Mutating a nanobody against a DUF7662 domain

The target was a DUF7662 domain-containing protein from Bacillota, possibly represented here by a single domain.

Target sequence: MHRRKSNKGKYYPLEEYLMSCGSSCVKLSFEDLEKIIGDSLPPSASKHRTWWANGGHVQAFAWLRAGYKVEEVSLGDYVVFVKKEGFYGS

Starting nanobody: DVQLVESGGGVVQPGGSLRLSCVASGYTSSTYLMGWYRQAPGKEREKVAHILGKTNAIYADSAKGRFTISRDESKNTVYLQMNSLRPEDTAAYYCRAYNFKEGLEYWGQGTLVTVSS

Predicted starting complex, target first:
Amino acid sequence: MHRRKSNKGKYYPLEEYLMSCGSSCVKLSFEDLEKIIGDSLPPSASKHRTWWANGGHVQAFAWLRAGYKVEEVSLGDYVVFVKKEGFYGS
Amino acid sequence: DVQLVESGGGVVQPGGSLRLSCVASGYTSSTYLMGWYRQAPGKEREKVAHILGKTNAIYADSAKGRFTISRDESKNTVYLQMNSLRPEDTAAYYCRAYNFKEGLEYWGQGTLVTVSS
């Protein structure tokens, strides 16, 4: 049983997805991201590369806690996550 | 509620091919993460592949280059095309549907694949 209507935040489903992938490199379209989170991405995600920074913002905790970092983003189109080796990429 | 029925398993020679089908009922599958898992005797169940939406597929290393997951939303069906089969692919194959927003998962009954000469 996987009940997930929780207070873990809007982006927790992304953390869960990335933890389940098992791939060192995960490319997701913005459309697929919205399917994962069950909600629309904010306009800033399509307008500002800084929204995708690997720290400082709540959304970054989702991929960082899953052991990934953003490697590439094409605003409004797709994002590429790569798996970190160890805590800080060892 | 979602129900999943797998089919297409059987006995095949090494190097052969099989196509597994998973028919979902009780829900449109467009918002679900659909996947194929397998469990060989004495081993833990492992992911083979999953597909998000129509085209976003990810494969386990053991499946890359040989297996293809695909989805036909009009038939509410997910497929696993298995080519170049090896004896180590022998397992029960299970379909999984998962909804991240609700945290609910569903499994099929499994279909047996045996690869032996």

The target's site combined helical residues, including Glu16, Tyr17, Ser20, Asp32, Lys35 and Ile36, with a loop from Cys21 to Ser23 and a strand from Val26 to Leu28. The nanobody's Leu33, His50, Leu52 and Phe100 initially gathered around target Tyr17.

All structures and binding outcomes here came from computation, not experiment. Numbering runs sequentially along each chain rather than following an antibody scheme. Each design was made from, and compared with, the best so far, called the parent.

1. G53D added a carboxylate to the binder's CDR2, where Gly53 grazed target Asp32 and Lys35. The design was predicted to bind more weakly. It had no reliable pose, but repulsion from Asp32 was a plausible cause.

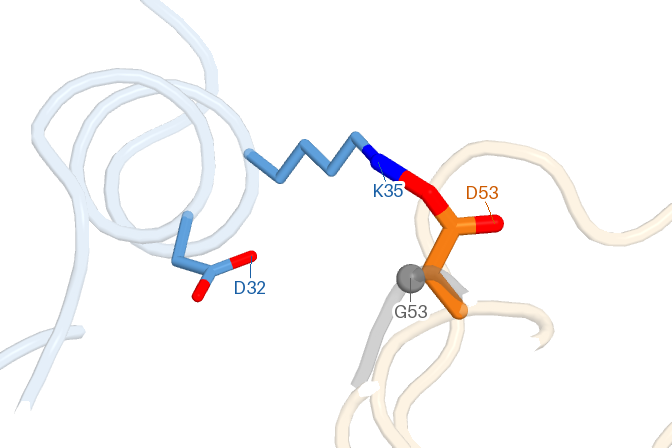
G53D near target Asp32 and Lys35, with the old residue gray, the new one orange and the target's residues blue. In every panel, a dashed line is a polar contact in that particular model; a bond that most other predictions lack is treated as absent in the text.

2. N56Y replaced a CDR2 asparagine that hydrogen-bonded to target Asp32 and the backbone of Lys27. The mutation was predicted to destabilize the complex. No convincing pose emerged; the ring may have been too large for this polar spot beside the strand.

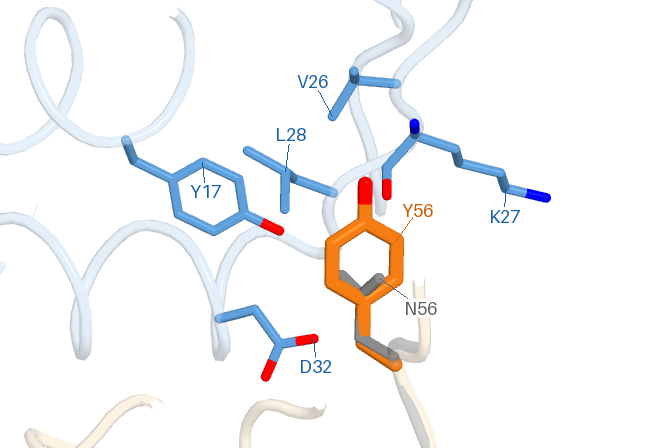
N56Y laid onto the parent's pose, with target Tyr17, Lys27 and Asp32.

3. S30T and I58K were made together. Binder Ser30 brushed target Lys35, while Ile58 rested against target Cys21 and Val26. The pair was predicted to diminish binding, and the binder's placement became uncertain. Lysine might have suited those nonpolar neighbours poorly, but the two effects could not be separated.

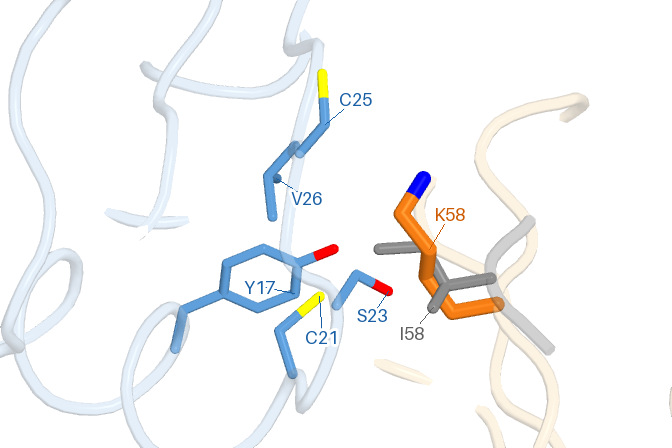
I58K near target Cys21, Ser23 and Val26.

4. L52Y altered a CDR2 leucine nestled against target Tyr17, Asp32 and Ile36. This design was predicted to bind more weakly. Without a dependable pose, crowding was only an inference: a rigid ring may not have fitted where the branched leucine had.

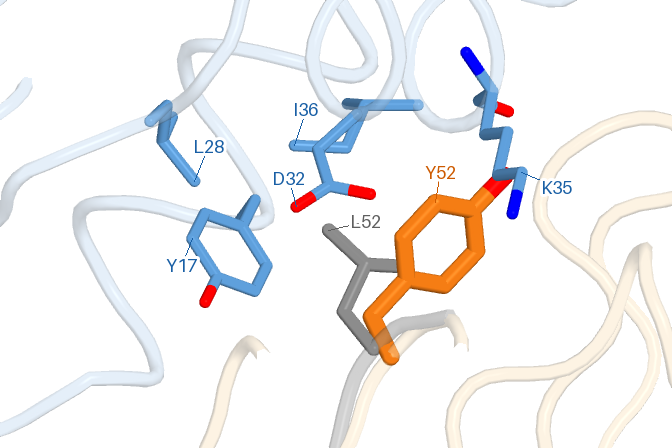
L52Y laid onto the parent's pose, with target Tyr17, Asp32 and Ile36.

5. N56S shortened the binder side chain that bridged target Asp32 and the Lys27 backbone. Predicted binding was essentially unchanged, and the parent was retained. Serine kept the hydrogen bond to Asp32 but lost the other, amid small packing changes elsewhere. A small polar group apparently sufficed.

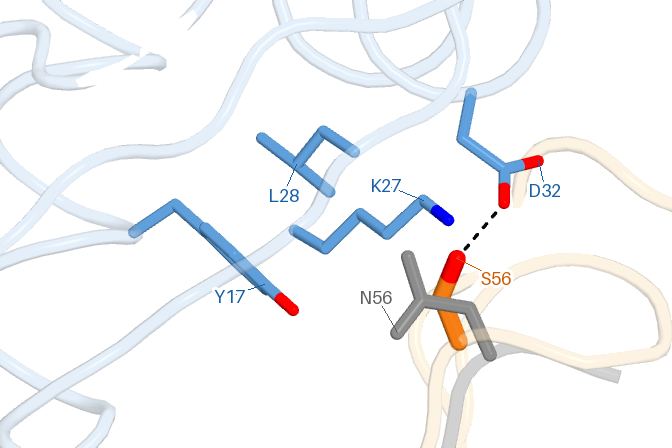
N56S beside target Lys27 and Asp32.

6. K101L and G103Y both changed CDR3. Binder Lys101 hydrogen-bonded to the backbone of target Gly38, and Gly103 lay at the fringe of target His2 and Arg4. Together the mutations were predicted to destabilize the complex, which had no well-defined pose. Losing lysine's amine or glycine's flexibility could have been responsible.

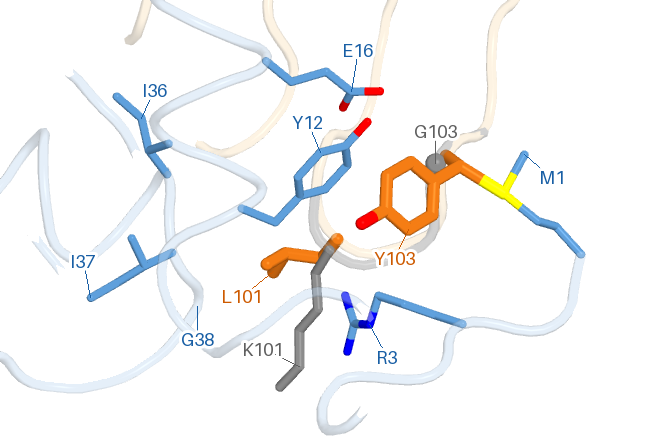
K101L and G103Y, with target Arg3, Glu16 and Gly38.

7. E102Y exchanged a CDR3 glutamate that only skimmed target His2 and Arg4. The design was predicted to bind more tightly and became the parent. Tyr102 lay against target Arg3, and binder Thr31 gained contact with target Lys35, although binder Asn56 lost its bond to target Asp32. Aromatic rings pair well with arginine, which may explain the gain.

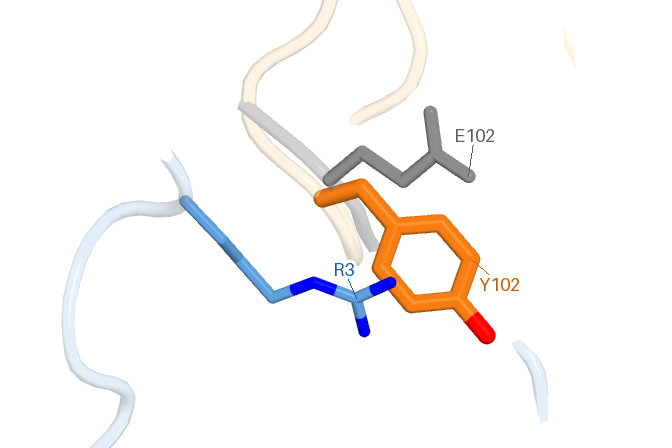
E102Y beside target Arg3.

8. I58D replaced the CDR2 isoleucine, which now leaned on target Ser23. The complex was predicted to be about as stable as before, so the parent stayed. Asp58 contacted target Cys21 and hydrogen-bonded to the backbones of Gly22 and Ser23 and to the Ser23 side chain. The cost of stripping water from a carboxylate, and the loss of binder Asn56's bond to target Lys27, may have offset these gains.

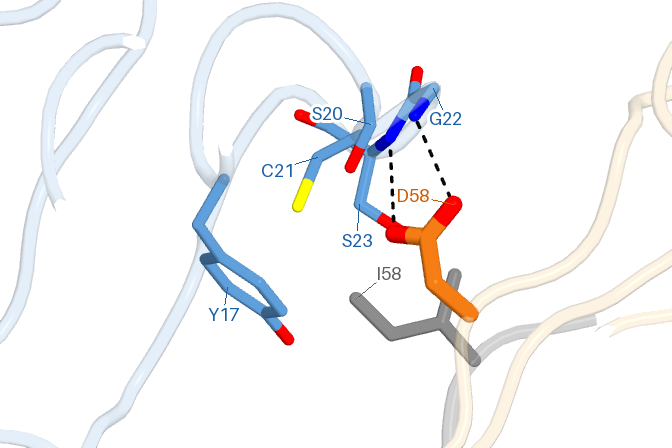
I58D at the target's Cys21, Gly22 and Ser23.

9. I58D was next combined with N99Y. Binder Ile58 touched target Ser23, whereas Asn99 in CDR3 had no lasting contact. This pair was predicted to boost binding, and both mutations were carried forward. Asp58 again engaged the target loop, and binder Tyr98 gained a hydrogen bond to target Arg4, while binder His50 lost one to target Tyr17. Since I58D alone had been neutral, N99Y seemed to contribute. Tyr99 made no steady contact itself, so it may have acted by shaping CDR3.

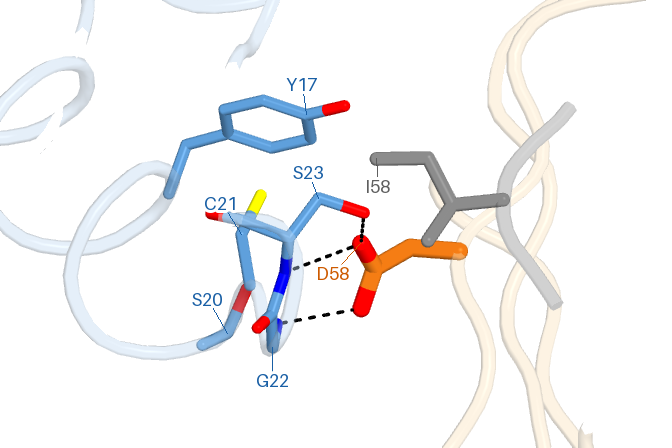
I58D in the double mutant, with target Cys21, Gly22 and Ser23.

10. D58N and Y99E changed the same two binder positions: Asp58, bonded to the target loop, and Tyr99, with no persistent partner. The design was predicted to bind more weakly. Asn58 kept contact with target Cys21 and the Ser23 side chain but lost the backbone bonds, perhaps because an amide accepts hydrogen bonds less well than a carboxylate. Glu99 found no partner, and binder Lys101 released target Gly38. Either mutation could have mattered.

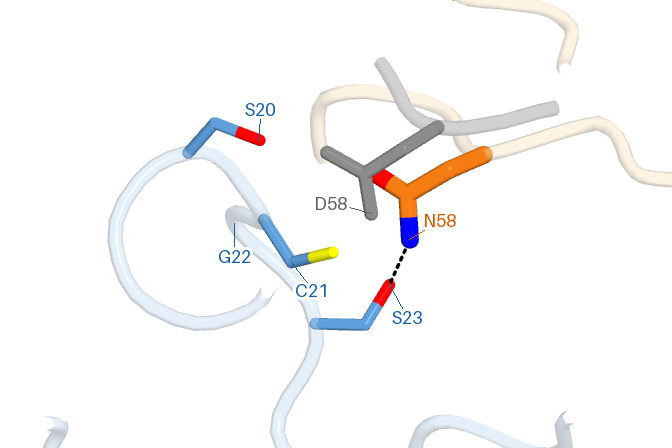
D58N beside target Cys21, Gly22 and Ser23.

11. D58G removed the binder side chain that held target Gly22 and Ser23, while Y102F removed the hydroxyl from a tyrosine now only grazing target His2, Arg3 and Arg4. The combination was predicted to diminish binding. Neither new residue made a steady contact. Loss of the loop bonds was a likely contributor, though the hydroxyl's share remained unknown.

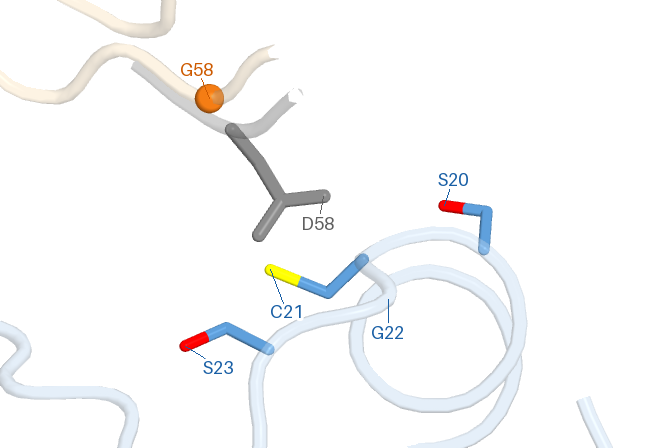
D58G near target Gly22 and Ser23.

12. Y102D and L104V shrank two CDR3 residues, Tyr102 near the target's His2 to Arg4 and Leu104 just reaching its Arg3. They were predicted to destabilize the complex. Neither replacement engaged the target, and binder Lys101 lost its hold on target Gly38. The nearby arginines apparently offered Asp102 no stable salt bridge, but the mutations' individual effects were unresolved.

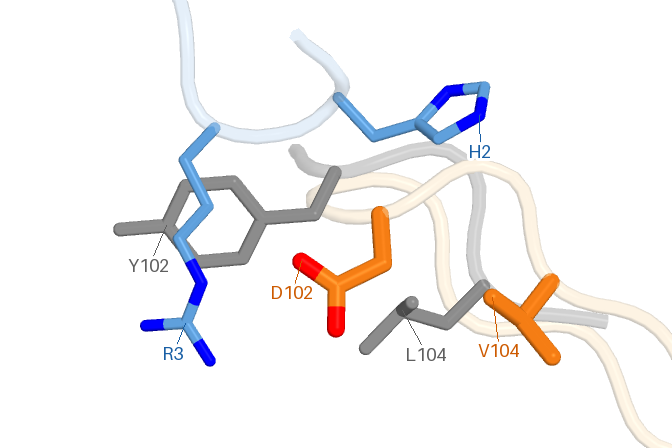
Y102D and L104V near target His2 and Arg3.

13. G53D was revisited in the current parent, where binder Gly53 lightly touched target Lys35. Weaker binding was predicted again. This time the model placed Asp53 close to target Asp32, supporting the idea of charge repulsion. Binder Phe100 also lost contact with target Glu16, and Lys101 lost its bond to target Gly38.

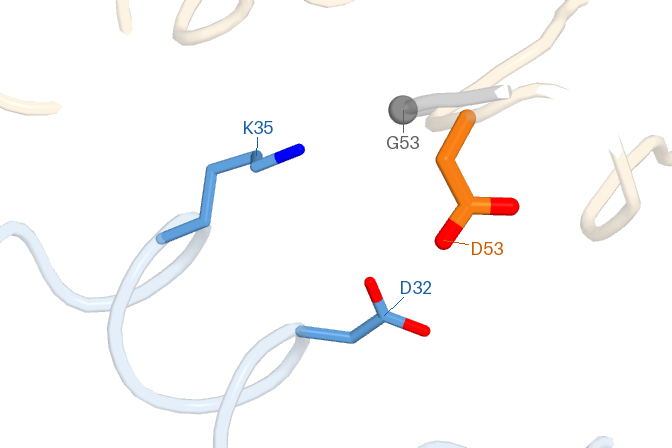
G53D with target Asp32 and Lys35.

14. K101D reversed the charge of the binder lysine that lay against target Gly38 and bonded to its backbone. The mutation was predicted to diminish binding. Asp101 made only glancing contacts, and binder Tyr98 lost its hydrogen bond to target Glu16, although two bonds returned in CDR2. Like leucine earlier, aspartate could not donate a side-chain hydrogen bond to a backbone carbonyl, a possible reason for the loss.

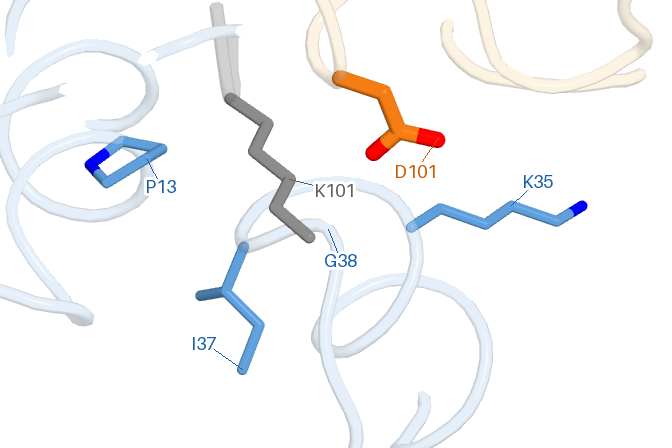
K101D near target Lys35, Ile37 and Gly38.

15. Y102N put a small amide in place of the binder ring that skirted target His2, Arg3 and Arg4. The design was predicted to bind more weakly. Asn102 merely brushed the target's N-terminus, while binder Phe100 and Lys101 lost interactions with target Glu16 and Gly38, respectively. Tyrosine's value may therefore have lain partly in supporting CDR3.

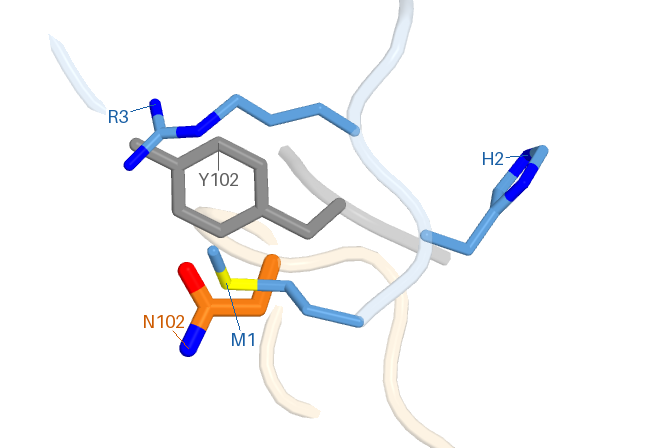
Y102N near target Met1, His2 and Arg3.

16. T31I replaced a CDR1 threonine that rested on target Lys35. The mutation was predicted to stabilize the complex and was kept. The pose shifted: Ile31 had no steady contact, but neighbouring binder Tyr32 now pressed against target Asp32 and Lys35 and hydrogen-bonded to Asp32. Binder His50 gave up contacts with target Ser20 and Cys21, and Tyr98 its bond to target Arg4. The benefit was probably indirect, arising from Tyr32's new position.

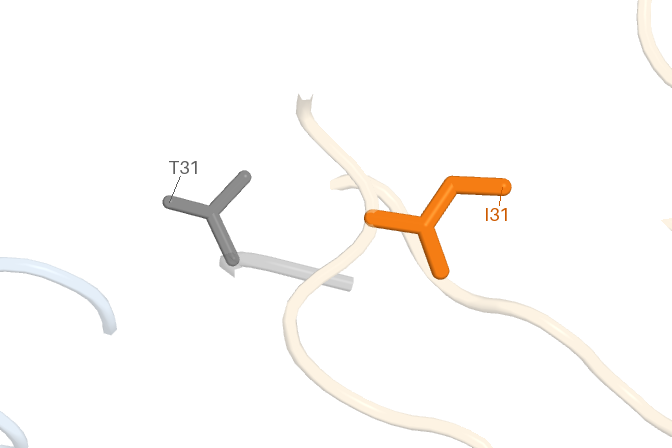
T31I, with the old binder laid onto the new pose.

Design 16 was the best overall, carrying T31I, I58D, N99Y and E102Y. It was predicted to bind far more tightly than the starting nanobody, with moderate confidence in the modelled interface.

Final nanobody: DVQLVESGGGVVQPGGSLRLSCVASGYTSSIYLMGWYRQAPGKEREKVAHILGKTNADYADSAKGRFTISRDESKNTVYLQMNSLRPEDTAAYYCRAYYFKYGLEYWGQGTLVTVSS

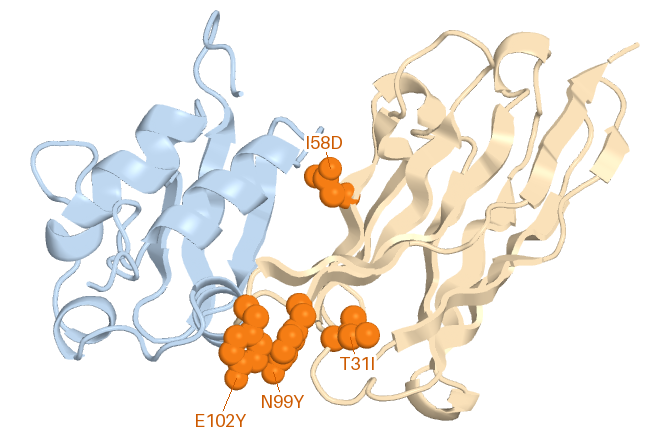
The final complex, with the target pale blue, the binder pale orange and the mutated side chains as orange spheres.

The predictions favored a binder that surrounded target Tyr17 with Leu33, His50, Leu52 and Phe100, the last two also covering target Ile36. Polar groups ringed this core. Binder Tyr32 and Asn56 bonded to target Asp32, Tyr98 to target Glu16, and Lys47 to the target's Ser20 backbone. Position 56 suited a small polar residue, either asparagine or serine. At position 58, aspartate bonded to the target's Gly22 and Ser23 backbone, though alone it only matched isoleucine.

The models also preferred Ile31, Lys101, Tyr102 and, less directly, Tyr99, although none held a steady contact in the final pose. They disfavored tyrosine at binder positions 52 and 56, aspartate at 101, asparagine at 102, and aspartate at 53, where it faced the target's own Asp32.